The target is a bacterial DksA C4-type domain-containing protein.

Target sequence: MDKALEQKLIERWPNWFNTEGDVRDTAMPRGFEHGDGWFDILWRLCVDLEPLVAEFEQAAGCQFEILQVKEKFGELRIHVNHANDAIRERIGVAKEEAYRTCEVCGQPGQRREGGWIKTLCDEHAGAHGEHQGSPEFEQQ

Starting minibinder: QITLKELTYMYLEFLDNFDDLYLAAIEQINDDDNEEIKKKYKKIYYKMYEEFQKLYQELRKRLKQQQ

Folding the sequences together gives this model.
Amino acid sequence: MDKALEQKLIERWPNWFNTEGDVRDTAMPRGFEHGDGWFDILWRLCVDLEPLVAEFEQAAGCQFEILQVKEKFGELRIHVNHANDAIRERIGVAKEEAYRTCEVCGQPGQRREGGWIKTLCDEHAGAHGEHQGSPEFEQQ
Amino acid sequence: QITLKELTYMYLEFLDNFDDLYLAAIEQINDDDNEEIKKKYKKIYYKMYEEFQKLYQELRKRLKQQQ
Repeated sequence: MDKALEQKLIERWPNWFNTEGDVRDTAMPRGFEHGDGWFDILWRLCVDLEPLVAEFEQAAGCQFEILQVKEKFGELRIHVNHANDAIRERIGVAKEEAYRTCEVCGQPGQRREGGWIKTLCDEHAGAHGEHQGSPEFEQQ
Repeated sequence: QITLKELTYMYLEFLDNFDDLYLAAIEQINDDDNEEIKKKYKKIYYKMYEEFQKLYQELRKRLKQQQ
């Protein structure tokens, strides 16, 4: 994802996206390994997680961390160190939103089958199929 | 002994393969009654995921105590 967008998430929730700690304990130093189109989904997710995580950390005596955020096979994948049912459920809602959202631009989209499965709108699905052996059209 | 980094990366790789298995299982489901079977598989997936998180945390705790 664009570095400026990643930095907004990291600076807002620095204890969850622990990039200042030992990088050997998480995959978050790799960044958010998906397109920019899912930024708003992650932002809303993290806002909604604030009260859930605060309650969970108090009750469990733990520190919540997001270990990895990426795309694979058109799916948003978010792995955390700890969760209760409420946290897992809210993450599940974000994953369902991502299935309907173009990874590139954030417009309505769907999973596109082929050699490389992605979740894309019609415009970006056309670009995705332009070059043989080119599974992804977004710039990194 | 493995390091904390090695444990975490092994766990994330395992979860990635587990997610791949779940997607493959969902894609094999018949169109006619697929929503109830998908719902059942989704419940199984999240239950297993919860148990894997518990195991990872226990292993991480034990490894930290050995430092």

Nothing was measured: all structures and effects on binding are computed predictions.

## Variant 1

D16A and Q57S altered both binder helices. Asp16, in the first, had formed salt bridges with the target's Lys70, Lys72 and Arg77; Gln57, in the second, had hydrogen-bonded to its Asn81 backbone and His82. Predicted binding was reduced. The binder could not be placed reliably, perhaps because it lost Asp16's charge, though neither replacement was isolated.

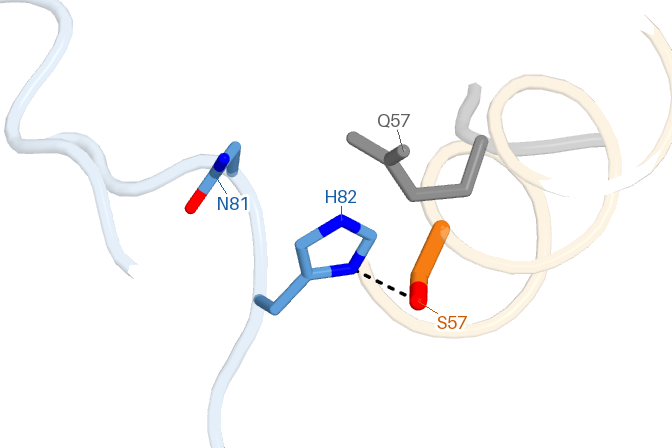
Q57S near target Asn81 and His82, with the old side chain gray, the new one orange and target residues blue. Dashes in these pictures mark polar contacts in a single prediction; the discussion ignores those that don't recur across predictions.

## Variant 2

Q53E replaced a second-helix glutamine hydrogen-bonded to target Arg88. It was predicted to be tolerated, with essentially no change. Glu53 formed a salt bridge with that arginine, apparently an even trade. The starting design remained the baseline.

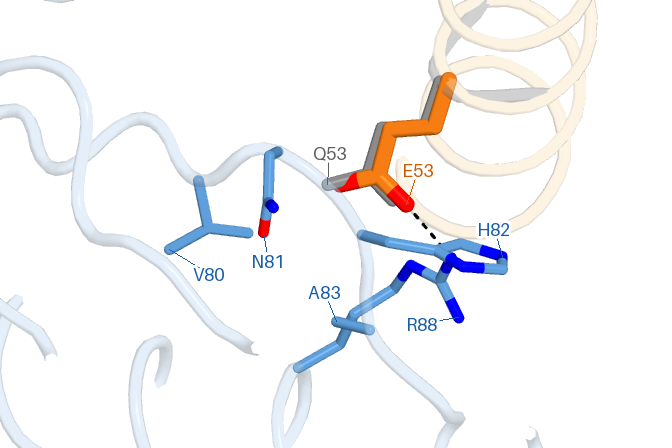
Q53E beside target His82, Ala83 and Arg88.

## Variant 3

L12F, D16E and E50Y came together. Leu12 had rested against the target's Leu67, Gln68 and His79, Asp16 had paired with its basic cluster, and Glu50 with its Arg88. The combination was predicted to be severely damaging, and no dependable binding arrangement emerged. All three side chains grew, so crowding is plausible, but the cause cannot be assigned.

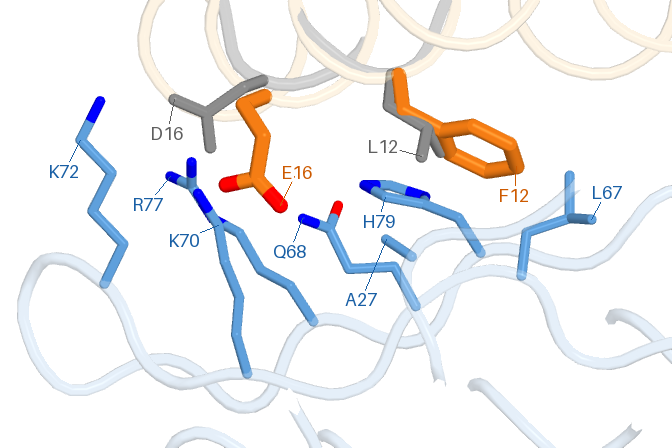
L12F and D16E, laid onto the earlier pose, near target Leu67, Lys70, Lys72, Arg77 and His79.

## Variant 4

R60A removed the second helix's salt bridge to Asp25 in a target loop. Predicted binding was reduced, and the binder's placement became uncertain. That charge pair probably helped secure the end of the helix.

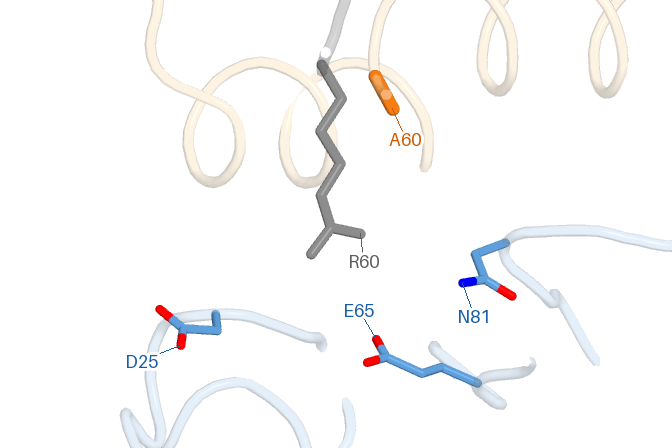
R60A near target Asp25, Glu65 and Asn81.

## Variant 5

D16Q put a longer, neutral side chain where aspartate had engaged target Lys70, Lys72 and Arg77. Predicted binding fell sharply, leaving no trustworthy pose. An amide can hydrogen-bond but cannot offset clustered positive charge, which likely mattered here.

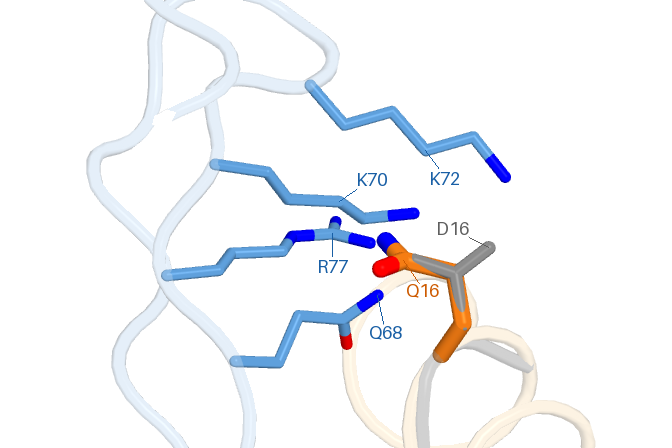
D16Q, laid onto the earlier pose, facing target Lys70, Lys72 and Arg77.

## Variant 6

L12F returned with D19E and D20E. Leu12 had contacted target Leu67, Gln68 and His79; Asp19 had paired with target Arg77, and Asp20 with Lys72 and Arg77. These replacements were predicted to be highly damaging, and the complex was left unresolved. Charge was preserved, suggesting a problem of size or reach, although L12F was never tested alone.

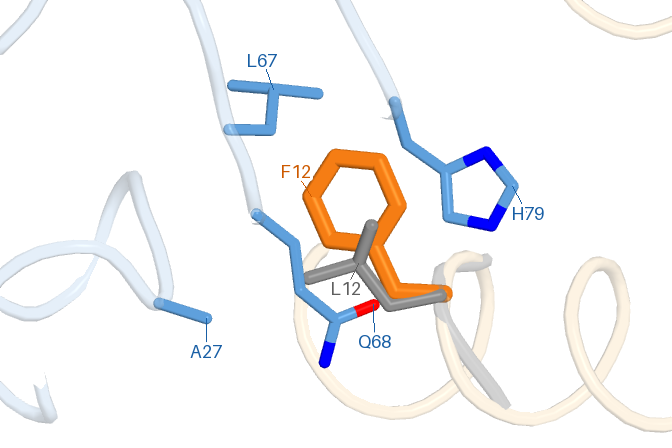
L12F, laid onto the earlier pose, among target Ala27, Leu67, Gln68 and His79.

## Variant 7

D19N neutralized a binder aspartate that had paired with target Arg77 while lying near the like-charged Glu75. Predicted binding was reduced, with no clear docking position. The attraction to the arginine seemingly outweighed any repulsion from the glutamate.

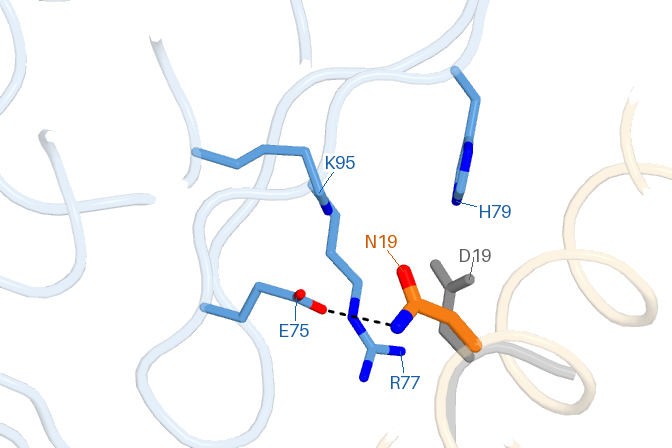
D19N near target Glu75 and Arg77.

## Variant 8

E50S, Q57L and R60K changed the second helix. Glu50 had paired with target Arg88 close to the acidic Asp85, Gln57 had hydrogen-bonded to target Asn81 and His82, and Arg60 had paired with target Asp25. Predicted binding improved, making this the baseline.

Ser50 still touched Arg88, Leu57 lay against His82, and Lys60 kept the salt bridge. Binder Tyr11 also reached target Leu67. Less repulsion from Asp85 or better nonpolar packing could explain the gain, but their contributions were not separated.

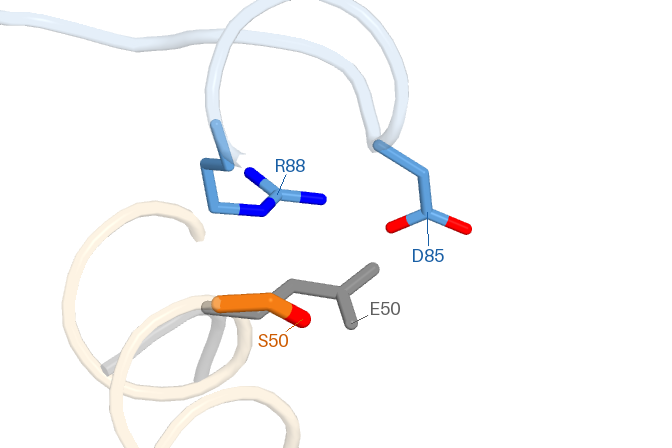
E50S beside target Asp85 and Arg88.

## Variant 9

D16R reversed the binder's charge opposite target Lys70, Lys72 and Arg77, the aspartate's salt-bridge partners. It was predicted to be very damaging. No credible pose was found, as would be expected if the arginine were repelled by this cluster.

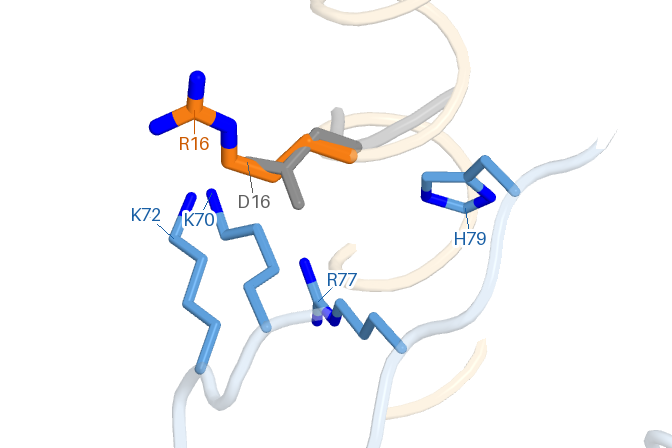
D16R, laid onto the earlier pose, facing target Lys70, Lys72 and Arg77.

## Variant 10

Y49L replaced a second-helix tyrosine that had leaned on and hydrogen-bonded to target His79. This was predicted to be advantageous and was carried into the baseline. Leu49 contacted target Arg88 instead. Binder Tyr46 and Gln53 gained contact with target Arg88 and His82, respectively, and binder Thr8 hydrogen-bonded to the target's Asp25 backbone. The smaller side chain may have let the helices settle more snugly.

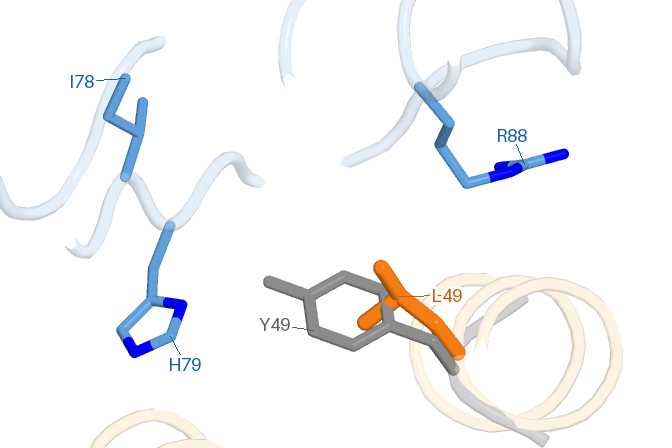
Y49L near target Ile78, His79 and Arg88.

## Variant 11

K42W replaced a second-helix lysine that had paired with target Glu96 initially but had no stable partner in the baseline. Predicted binding was reduced. Trp42 found no partner either, while binder Tyr9 lost target Arg30 and binder Tyr11 lost its hydrogen bond to the target's Val80 backbone. Local contacts do not explain these distant losses.

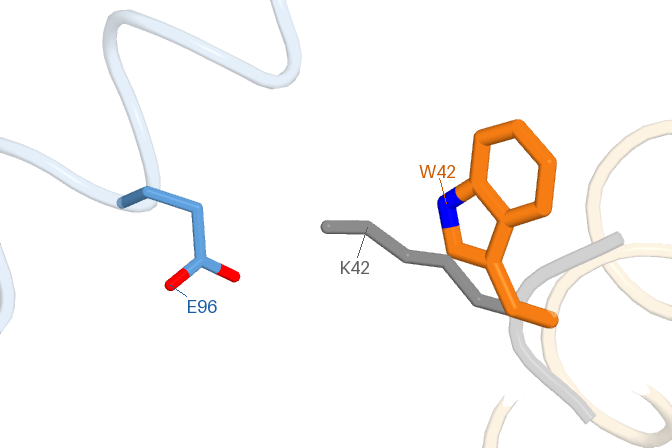
K42W near target Glu96.

## Variant 12

Y9H and L15F altered the first helix. Tyr9 had hydrogen-bonded to the target's Thr26 backbone and lain against its Ala27 and Arg30; Leu15 had touched target His79. Predicted binding dropped steeply.

His9 made no lasting contact and Phe15 only grazed His79. Binder Asp20 lost target Phe73, though binder Lys60 gained a salt bridge to target Glu65. Histidine may have been too short, phenylalanine too bulky, or both.

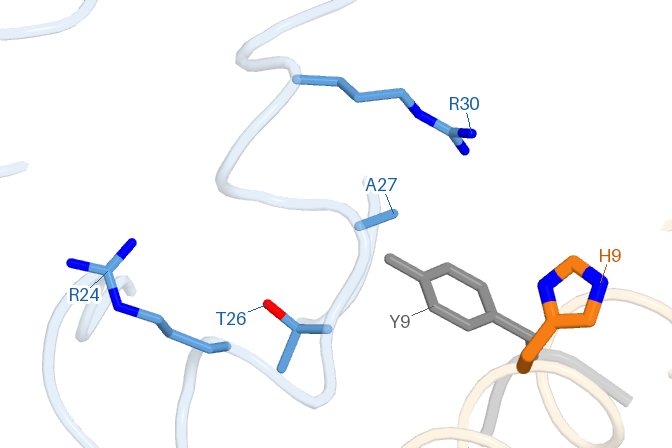
Y9H near target Thr26, Ala27 and Arg30.

## Variant 13

K42A and Y46F changed the binder's unpartnered lysine and a tyrosine resting on target Arg88. The pair was predicted to be damaging. Phe46 kept that contact, Ala42 made none, and binder Tyr9 lost target Arg30. As with K42W, removing the lysine may have mattered, though the contacts do not show why.

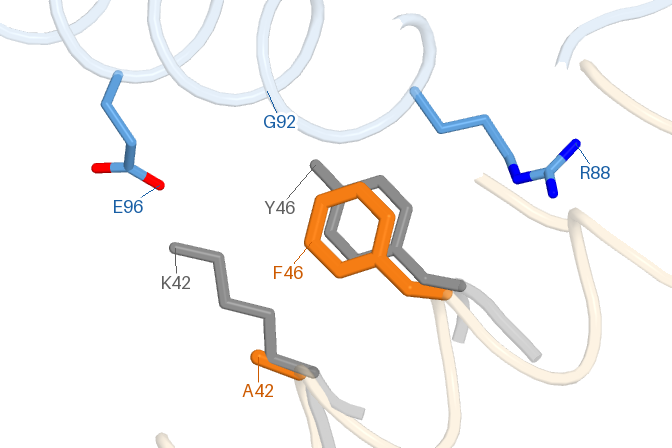
Y46F and K42A near target Arg88, Gly92 and Glu96.

## Variant 14

K42S accompanied Y56W, which replaced a second-helix tyrosine lying against target Leu67 and Asn81. Predicted binding was reduced. Ser42 stayed unpartnered and Trp56 retained only Asn81. Binder Thr8, Tyr9 and Leu12 lost interactions with target Asp25, Ala27 and Gln68, respectively. The larger ring may have displaced the first helix, but Lys42 was also missing.

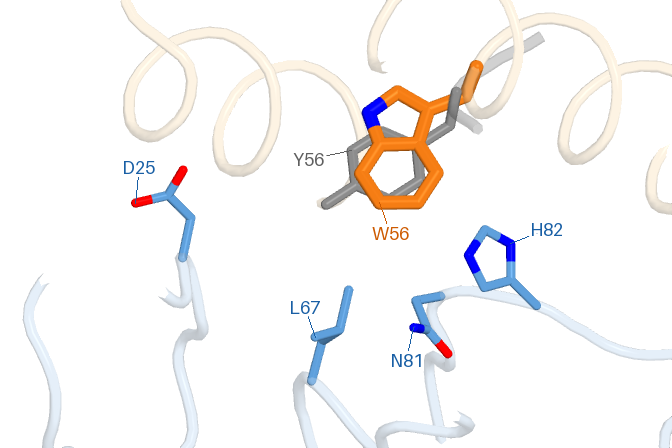
Y56W among target Asp25, Leu67, Asn81 and His82.

## Variant 15

D20Q and K60V neutralized two binder charges. Asp20 had paired with target Lys72 and Arg77 and touched Phe73; Lys60 had paired with target Asp25. Together they were predicted to be strongly damaging.

Gln20 kept Phe73 and hydrogen-bonded to Arg77, while Val60 had no consistent partner. Binder Thr8 also lost Asp25. New contacts, including binder Asp19 with target Lys95, apparently could not make up for the salt bridges lost on both helices.

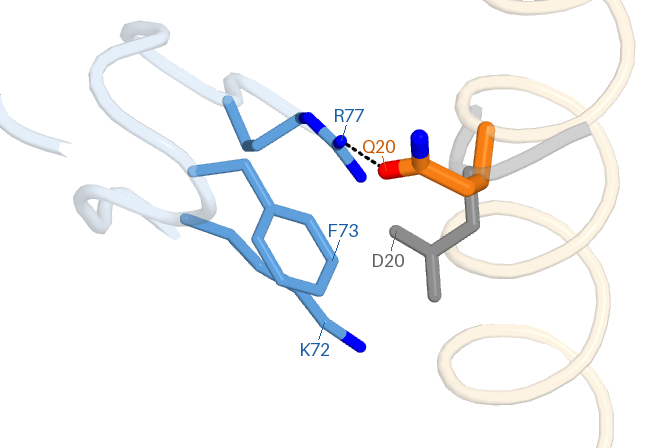
D20Q beside target Lys72, Phe73 and Arg77.

## Variant 16

Y46F and Q53E were combined. Tyr46 had rested on target Arg88, while Gln53 had hydrogen-bonded to it and touched target His82. Predicted binding improved, and both replacements were kept.

Phe46 spread across target Asp85, Arg88 and Glu89. Glu53 paired with Arg88, touched Asn81 and His82, and hydrogen-bonded to the target's Ala83 backbone. Binder Lys42 gained a salt bridge to Glu89, although binder Tyr11 lost its contacts. Neither replacement had brought a gain in earlier variants, so the benefit probably depended on their pairing or on the surrounding residues.

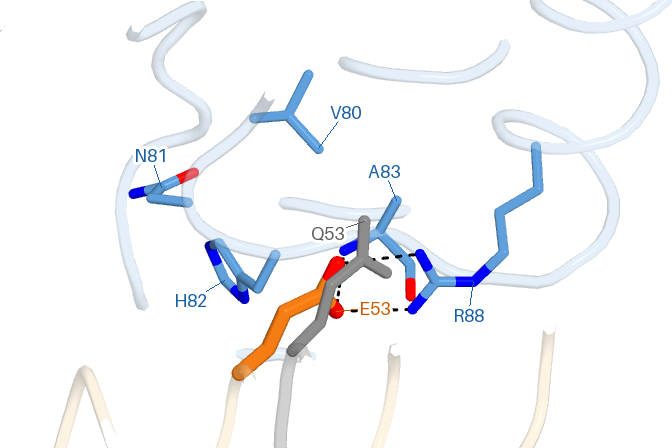
Q53E among target Asn81, His82, Ala83 and Arg88.

## What the predictions favor

Variant 16 was the best overall, with a confidently modelled interface and far better predicted binding than the start. It carried Y46F, Y49L, E50S, Q53E, Q57L and R60K.

Final minibinder: QITLKELTYMYLEFLDNFDDLYLAAIEQINDDDNEEIKKKYKKIYFKMLSEFEKLYLELKKRLKQQQ

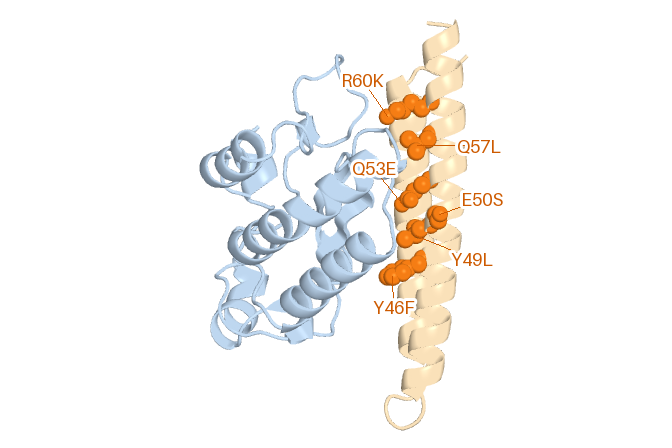
The final complex, with the target pale blue, the binder pale orange and side chains differing from the start as orange spheres.

On the binder's first helix, the predictions favor short acidic side chains at 16, 19 and 20, facing the target's Lys70, Lys72 and Arg77 cluster. The evidence is firmest for Asp16 and Asp19, each replaced alone. Nearby, they favor keeping Tyr9 against the target's Ala27 and Arg30, and leucines at 12 and 15 against its His79, though these were changed only in combinations.

On the second helix, they favor Phe46, Leu49 and Glu53 around target Arg88, a small neutral residue at 50, Tyr56 against target Leu67, and Leu57 against target His82. Of these, only Leu49 showed a benefit alone. Positive charges are favored at 60, opposite target Asp25, and at 42, near target Glu89.

The predictions argue against neutralizing or reversing the first helix's aspartates and against removing either flanking positive charge. More tentatively, they disfavor lengthening those aspartates or placing larger aromatic side chains at 12, 15 and 56.